Student: The target is a nitric oxide-sensitive transcriptional repressor of the Rrf2 family, from Actinomadura coerulea.

Target sequence: MHLTQSTDLALRVLMLLGARDERRSAAELAESLRVAPQHMAKIVQRLRRDGFVSTTRGRGGGVVLAGGVTDLPVGEIVRVLEGPGEAVECDSPPCPLRGDCRLRGALRAAQEGFLASLNRVRLRELVADPTGPVLLSLAPPASAGAPSPVEEGL

Starting minibinder: SGELQRRLEAVRQGIEAFKALADIILEAEAKYKASGDPADRARLKALYYADDRLWDWIYFEMVSLYEEGPTPELQALIKEFFKARSDHIEAELQ

Folding the sequences together gives this model.
Amino acid sequence: MHLTQSTDLALRVLMLLGARDERRSAAELAESLRVAPQHMAKIVQRLRRDGFVSTTRGRGGGVVLAGGVTDLPVGEIVRVLEGPGEAVECDSPPCPLRGDCRLRGALRAAQEGFLASLNRVRLRELVADPTGPVLLSLAPPASAGAPSPVEEGL
Amino acid sequence: SGELQRRLEAVRQGIEAFKALADIILEAEAKYKASGDPADRARLKALYYADDRLWDWIYFEMVSLYEEGPTPELQALIKEFFKARSDHIEAELQ
């Protein structure tokens, strides 16, 4: 199972904010995760709309985790960020799997197993020492962001 | 090429849809704030999902086009898209 680029990035933002429990600007988040400023701004908007962060405008403003977010199971965070979609899109265009409910059922079960595994961990456990700093020190998925366009402002 | 022009036109149409969706979202946010109605909240969440998918599609299509060779037309679309997103975020935070 593979997270979308935007979900992976959103989760990394939550980990970064949770590791130090500090306000950070969108610019600081973009620099830390080596992501285009415009993409980070969209991720922050997504996180705010989902209730995972609060934002403050102006100089000295920034992004902070919303209350209770560190207590959430990681799989529930992922479920919200990925939305209601199935692993296979059967309704657009004519889905090749519509006539095979066994395969569709097996793929759904695999997705639920993945999320169930993530739900054994809460966000605060993911960001706790030493695991959180180690995970955040790993290179972001550069292939997901297409490094050249990011360096050119995309 | 004909393929390049079709992809650029699709991006242009996507940006116009993104702007229209932004206005619909702002209206839906105001309605939910006034009503507190679960149905209005559900509609708003569906609009947010659509907004996220449309934004990702436009952004990653622009990345793909940029990797094939930036053109003045593509660069103008990128500027327009980022401005539209910035305007939407600013309005949402008001």
């Amino acid at each position: 199972m593979h997270l979308t680029q935007s979900t992976d990035l959103a989760l990394r933002v939550l980990m970064l904010l949770g590791a130090r429990d500090e306000r950070r600007s969108a610019a600081e988040l973009a620099e830390s995760l080596r992501v285009a400023p415009q993409h980070m701004a969209k991720i922050v908007q997504r996180l705010r709309r989902d209730g995972f962060v609060s934002t403050t405008r102006g100089r000295g403003g920034g992004v902070v985790l919303a209350g209770g977010v560190t207590d959430l199971p990681v799989g529930e965070i992922v479920r919200v960020l990925e939305g209601p979609g199935e692993a296979v899109e059967c309704d657009s265009p004519p889905c090749p799997l519509r006539g095979d409910c066994r395969l569709r059922g097996a793929l759904r079960a695999a997705q639920e197993g993945f999320l169930a595994s993530l739900n054994r961990v809460r966000l605060r456990e993911l960001v706790a020492d030493p695991t959180g700093p180690v995970l955040l020190s790993l290179a972001p998925p550069a292939s997901a962001g297409a490094p050249s366009p990011v360096e050119e402002g995309l | 090429s004909g393929e390049l022009q079709r992809r650029l036109e699709a991006v242009r149409q996507g940006i116009e849809a993104f702007k229209a969706l932004a206005d619909i979202i702002l209206e839906a946010e105001a309605k939910y704030k006034a009503s507190g109605d679960p149905a209005d909240r559900a509609r708003l969440k569906a609009l947010y999902y659509a907004d996220d998918r449309l934004w990702d599609w436009i952004y990653f299509e622009m990345v793909s086009l940029y990797e094939e060779g930036p053109t003045p037309e593509l660069q103008a679309l990128i500027k327009e898209f980022f401005k539209a997103r910035s305007d939407h975020i600013e309005a949402e935070l008001q």

Where is the site?

Tutor: It centres on the target's helical stretch from Gln38 to Arg49, rich in basic side chains. It also takes in Gln5, Ser6, Arg57, the turn around Gly83 and the tail ending at Leu154. The binder faces it with its second and third helices. All structures and binding changes here are computed predictions, with no measurement to confirm them.

Student: The first trial combines Y66W and L93I. What happens?

Tutor: Predicted affinity is about level, so the starting design remains the running best. In the binder's second helix, Trp66 keeps the tyrosine's contacts with target Glu152 and Leu154 but loses Pro149. In the third, Ile93 only grazes target Arg48, whereas leucine rests against Arg48 and Arg57. These similar side chains seem tolerated together.

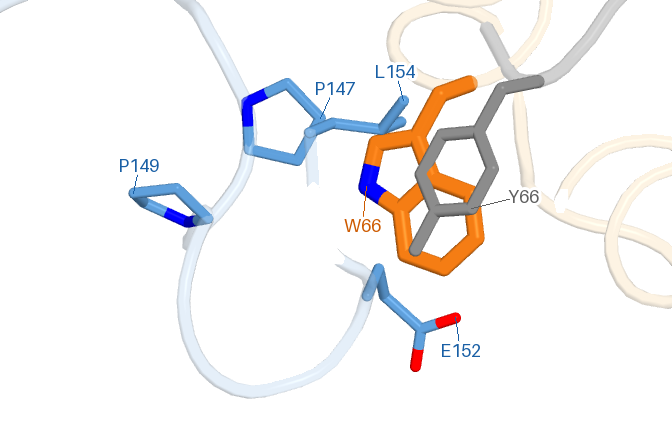
Y66W near target Pro149, Glu152 and Leu154, with the old side chain gray, the new one orange and target residues blue. In every panel, a dashed line is a polar contact in that particular model; only those that persist from model to model count as bonds in the text.

Student: What about Y49N with D56S?

Tutor: The predicted effect is negative. In the second helix, binder Tyr49 lies against target Gly83 and Pro84, while Asp56 hydrogen-bonds to target Ser6 and forms a salt bridge with Arg46. The variant cannot be placed reliably, and losing either the ring or the charge could be responsible.

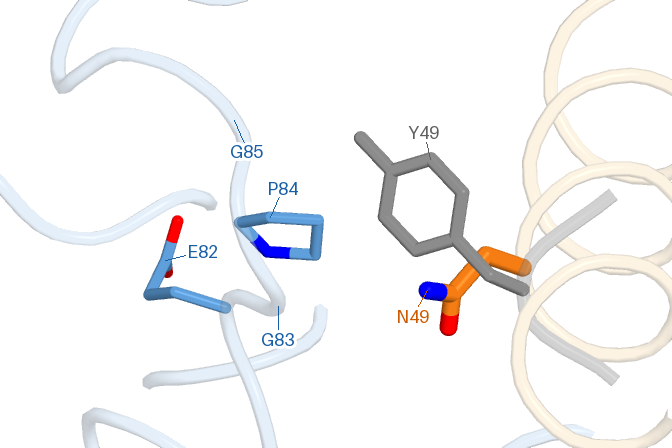
Y49N beside target Glu82, Gly83 and Pro84.

Student: And F82N with L93E?

Tutor: Predicted affinity decreases sharply, and the binding position becomes uncertain. Binder Phe82, in the third helix, normally nestles against target Gln38, Gly153 and Leu154. Both mutations make a hydrophobic side chain polar, probably sacrificing packing, but their shares cannot be separated.

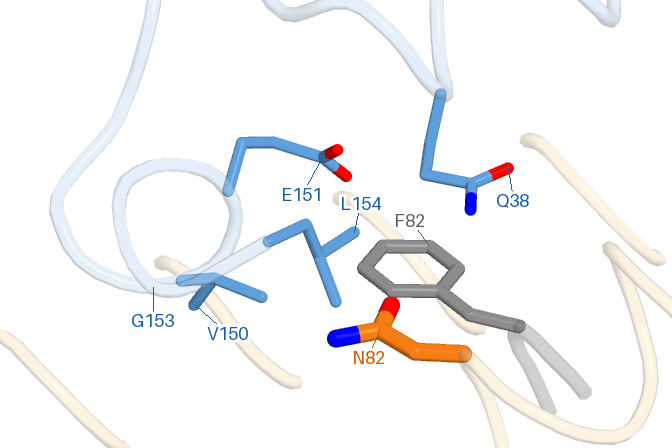
F82N among target Gln38, Gly153 and Leu154.

Student: How do E67D and L93S fare?

Tutor: They are predicted to destabilize the complex, leaving no dependable pose. Binder Glu67 has no consistent target contact to lose, so suspicion falls on replacing Leu93, which leans on target Arg48 and Arg57. Aspartate also suits helices less than glutamate, however, so either could matter.

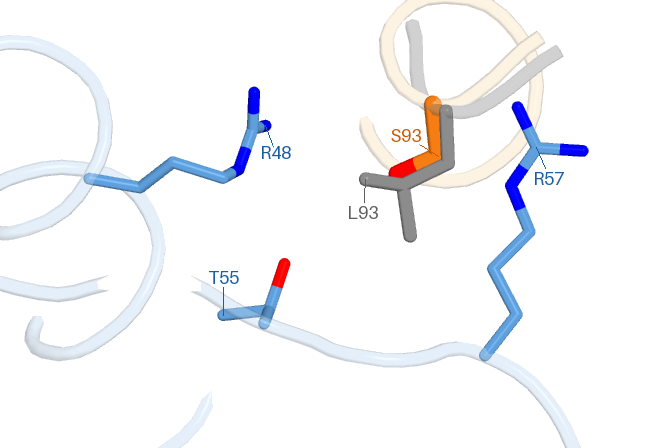
L93S near target Arg48, Thr55 and Arg57.

Student: Suppose Y59L comes with H88F?

Tutor: The modelled interface deteriorates severely, and the new contacts are uncertain. Binder Tyr59 touches target His39 and Leu154 and hydrogen-bonds to the latter's backbone, a bond leucine's side chain cannot make. Binder His88 merely brushes target Gln45 and Arg49, making the tyrosine the likelier loss.

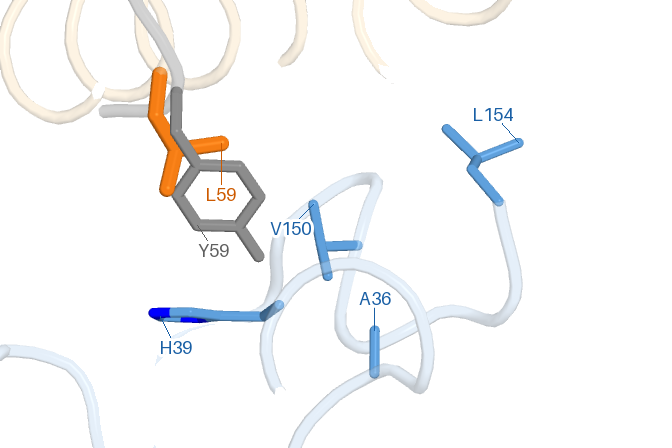
Y59L near target His39, Val150 and Leu154.

Student: What do Y48W and D52N do?

Tutor: Predicted affinity increases, and both enter the running best. In the second helix, Trp48 lies against target Arg49 as the tyrosine does, with a broader ring. Binder Asn52 gives up aspartate's salt bridges to target Lys42, Arg46 and Arg49, but hydrogen-bonds to Lys42 and still touches Arg46. The target's tail also shifts its contacts toward the third helix. This trial cannot assign the credit, but a basic patch apparently need not be met with acid at every position.

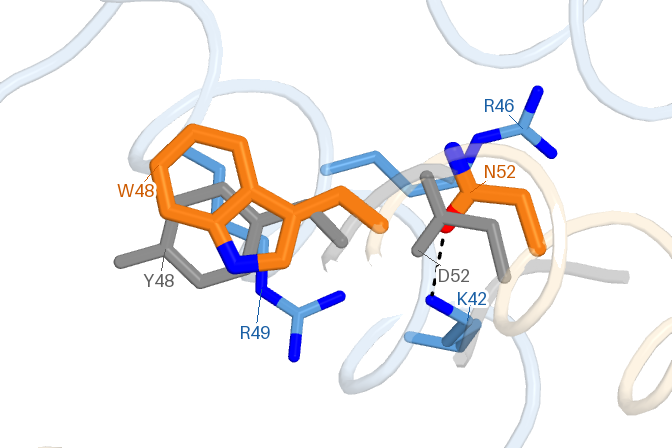
D52N and Y48W facing target Lys42, Arg46 and Arg49.

Student: What does R53N change?

Tutor: The predicted effect is roughly neutral, and the running best stands. Binder Arg53 only skims target Pro84 in this design, and asparagine makes no lasting contact, so there is probably little to lose.

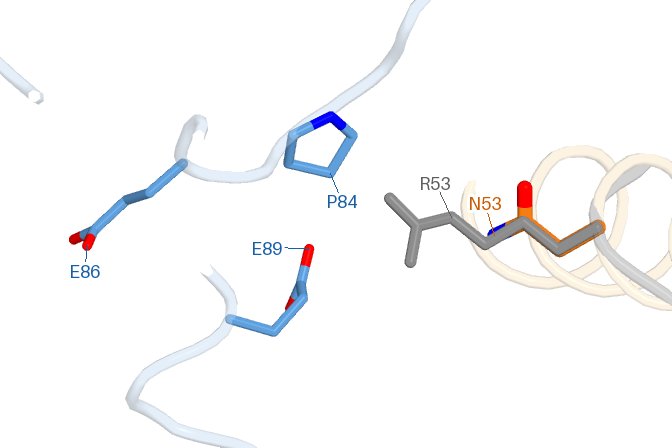
R53N near target Pro84, Glu86 and Glu89.

Student: How about Y66H?

Tutor: Predicted affinity decreases steeply, with no trustworthy placement. Binder Tyr66 now sits against target Pro149, Val150 and Gly153. Since tryptophan seems tolerated here, histidine may be too small and polar for this stretch of the tail.

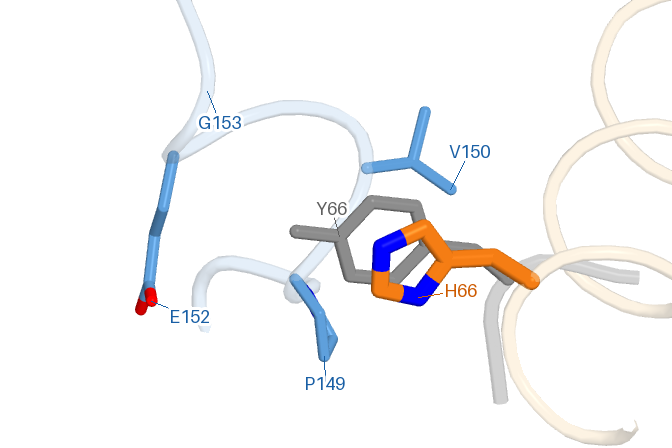
Y66H beside target Pro149, Val150 and Gly153.

Student: And W48Y together with Y49R?

Tutor: This pair is predicted to destabilize the complex greatly, and its pose is unresolved. It shrinks the binder's ring against target Arg49 and replaces the ring over target Gly83 and Pro84 with a flexible, charged chain. Both may cost packing.

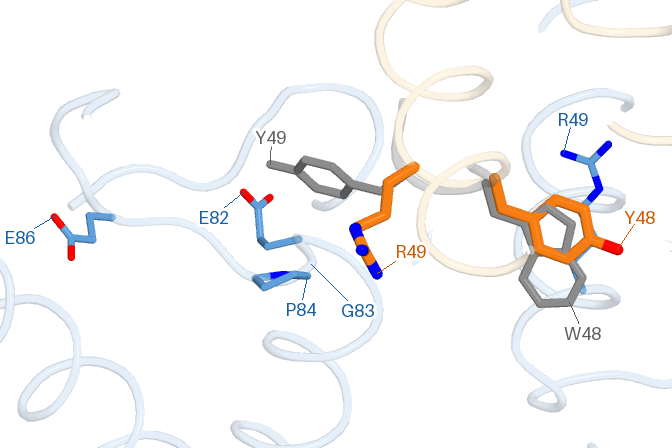
Y49R and W48Y near target Arg49, Gly83 and Pro84.

Student: What comes of F82L?

Tutor: The predicted effect is strongly negative. Binder Phe82 fits against target Gln38, Val150, Glu151 and Leu154, whereas the leucine variant has no reliable fit. With asparagine also faring poorly in its pair, I infer that the spot needs a large aromatic ring, and hydrophobicity alone is insufficient.

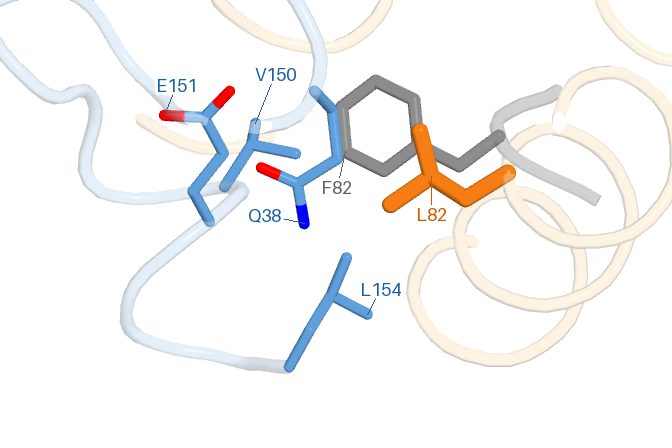
F82L among target Gln38, Val150, Glu151 and Leu154.

Student: What happens with W57Y?

Tutor: The modelled interface improves, so Tyr57 joins the running best. Neither ring at this second-helix position keeps in contact with the target, and binder Lys79 even loses touch with target Leu154. The contacts do not explain the gain.

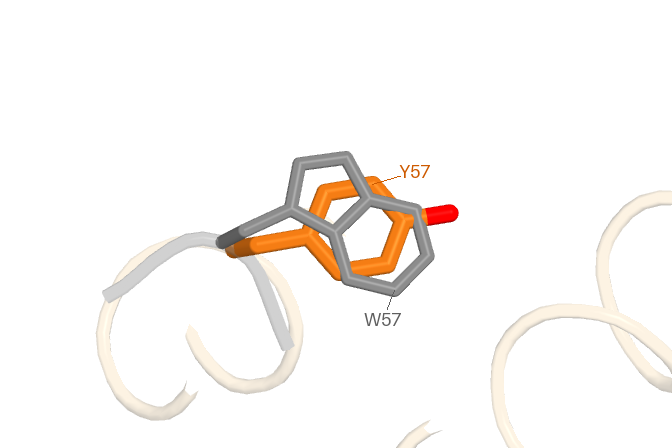
W57Y on the binder, with no target residue close enough to be drawn.

Student: And Y49M?

Tutor: Predicted affinity decreases substantially. Binder Tyr49 covers target Gly83 and Pro84 and, in the running best, hydrogen-bonds to the Val80 backbone. Methionine retains only Gly83, and a new bond from binder Arg53 to the target's Glu82 backbone does not compensate. A flat ring with a hydroxyl seems to suit this turn, consistent with the asparagine and arginine variants.

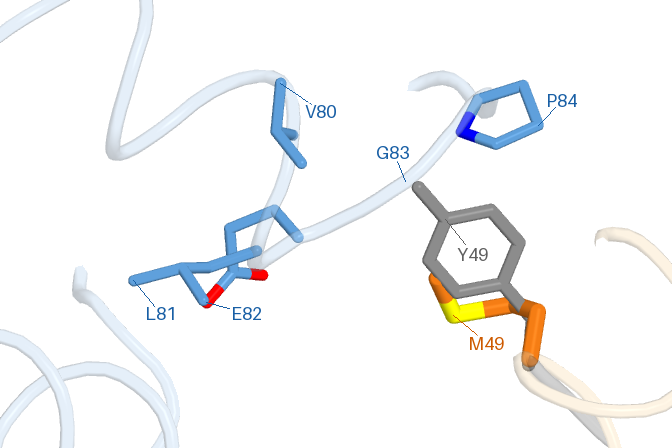
Y49M beside target Val80, Gly83 and Pro84.

Student: What does W48Y do alone?

Tutor: It is predicted to destabilize the complex. Either ring contacts target Arg49, though with tyrosine, binder Glu92 loses its packing against target Arg48. Tryptophan's larger face probably suits the arginine better. That suggests Y48W contributes to the earlier paired gain, while D52N's share stays unknown.

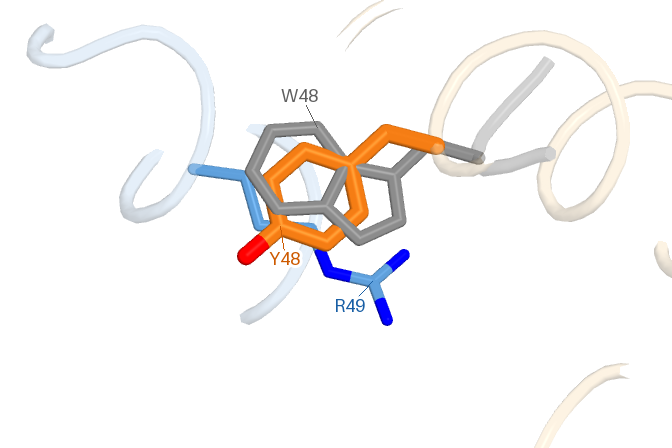
W48Y against target Arg49.

Student: How does E90Q with L93E turn out?

Tutor: The modelled interface deteriorates markedly, and no clear pose emerges. The pair removes the charge behind binder Glu90's salt bridge to target Arg57, along with Leu93's hydrophobic contact with target Arg48 and Arg57. Moving the acid along the helix apparently is no substitute, though neither mutation is isolated.

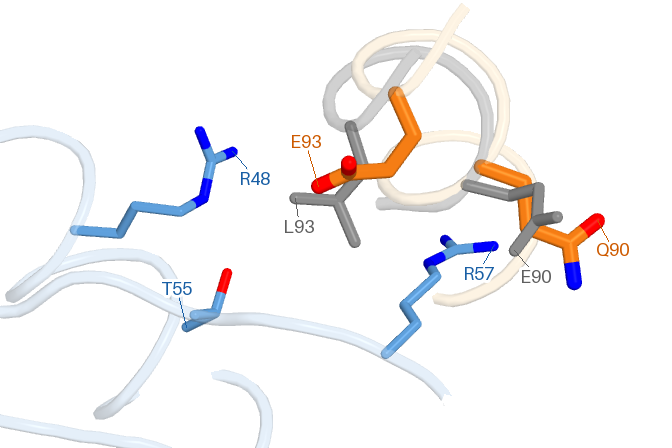
L93E and E90Q laid onto the running best's pose, near target Arg48, Thr55 and Arg57.

Student: What about R85S?

Tutor: The predicted effect is positive, and Ser85 enters the running best. In the third helix, Arg85 touches and hydrogen-bonds to target Gln38, while serine makes no persistent contact. Elsewhere, binder Asn52 gains a hydrogen bond to target Arg49, binder Arg53 bonds to the target's Glu82 backbone, and binder Glu67 reaches target Pro149. Removing a bulky positive residue near a basic surface may let the binder settle better.

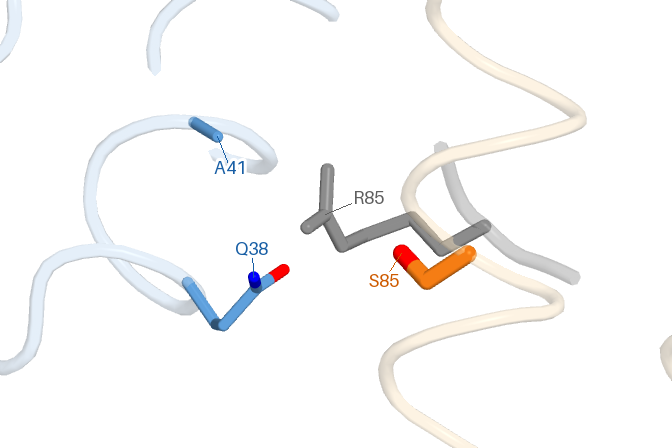
R85S near target Gln38 and Ala41.

Student: And H88F alone?

Tutor: Predicted affinity hardly moves, so His88 stays. Both rings only graze target Gln45 and Arg49, with phenylalanine also brushing Lys42. Binder Asn52 trades its hydrogen bonds to target Lys42 and Arg49 for one to Arg46, and binder Ile89 meets Lys42. This tolerance points toward Y59L as the trouble in the earlier pair, although the background differs.

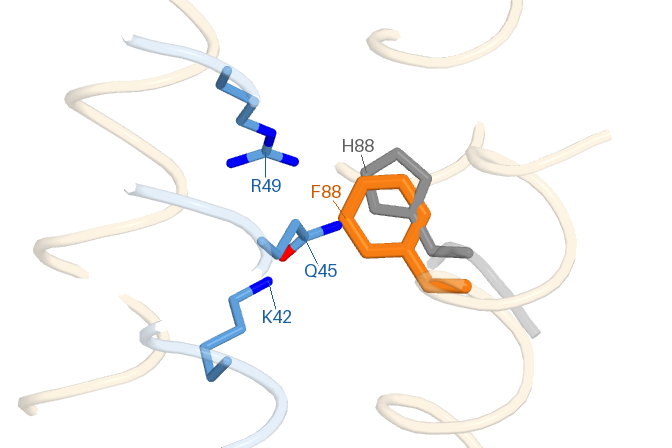
H88F near target Lys42, Gln45 and Arg49.

Student: Which design is best overall?

Tutor: The one carrying Y48W, D52N, W57Y and R85S. Its predicted affinity is far above the start's, and its interface is modelled with confidence.

Final sequence: SGELQRRLEAVRQGIEAFKALADIILEAEAKYKASGDPADRARLKALWYADNRLWDYIYFEMVSLYEEGPTPELQALIKEFFKASSDHIEAELQ

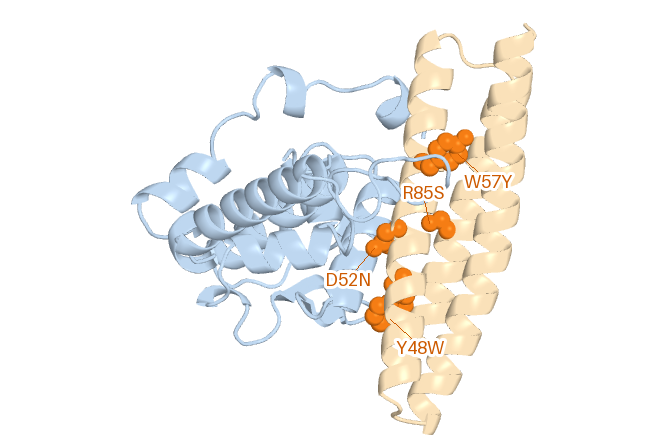
The final complex, with the target pale blue, the binder pale orange and side chains that differ from the start as orange spheres.

Student: So what does this target want from a binder?

Tutor: The predictions favor large aromatic side chains: binder Trp48 against target Arg49, Tyr49 at the Gly83 turn, and Tyr66 and Phe82 along the tail. Paired mutations suggest, less firmly, keeping Tyr59 by target His39 and a hydrophobic residue at binder position 93 by target Arg48 and Arg57.

In the final model, binder Asp51, Asp56, Glu90 and Glu92 form salt bridges with the target's basic residues, while neutral Asn52 supplies hydrogen bonds. The predictions also prefer serine to arginine at binder position 85 and, for unclear reasons, tyrosine at 57, while positions 53 and 88 look tolerant. What they disfavor most clearly is giving the aromatic contact positions smaller or non-aromatic side chains, even hydrophobic ones.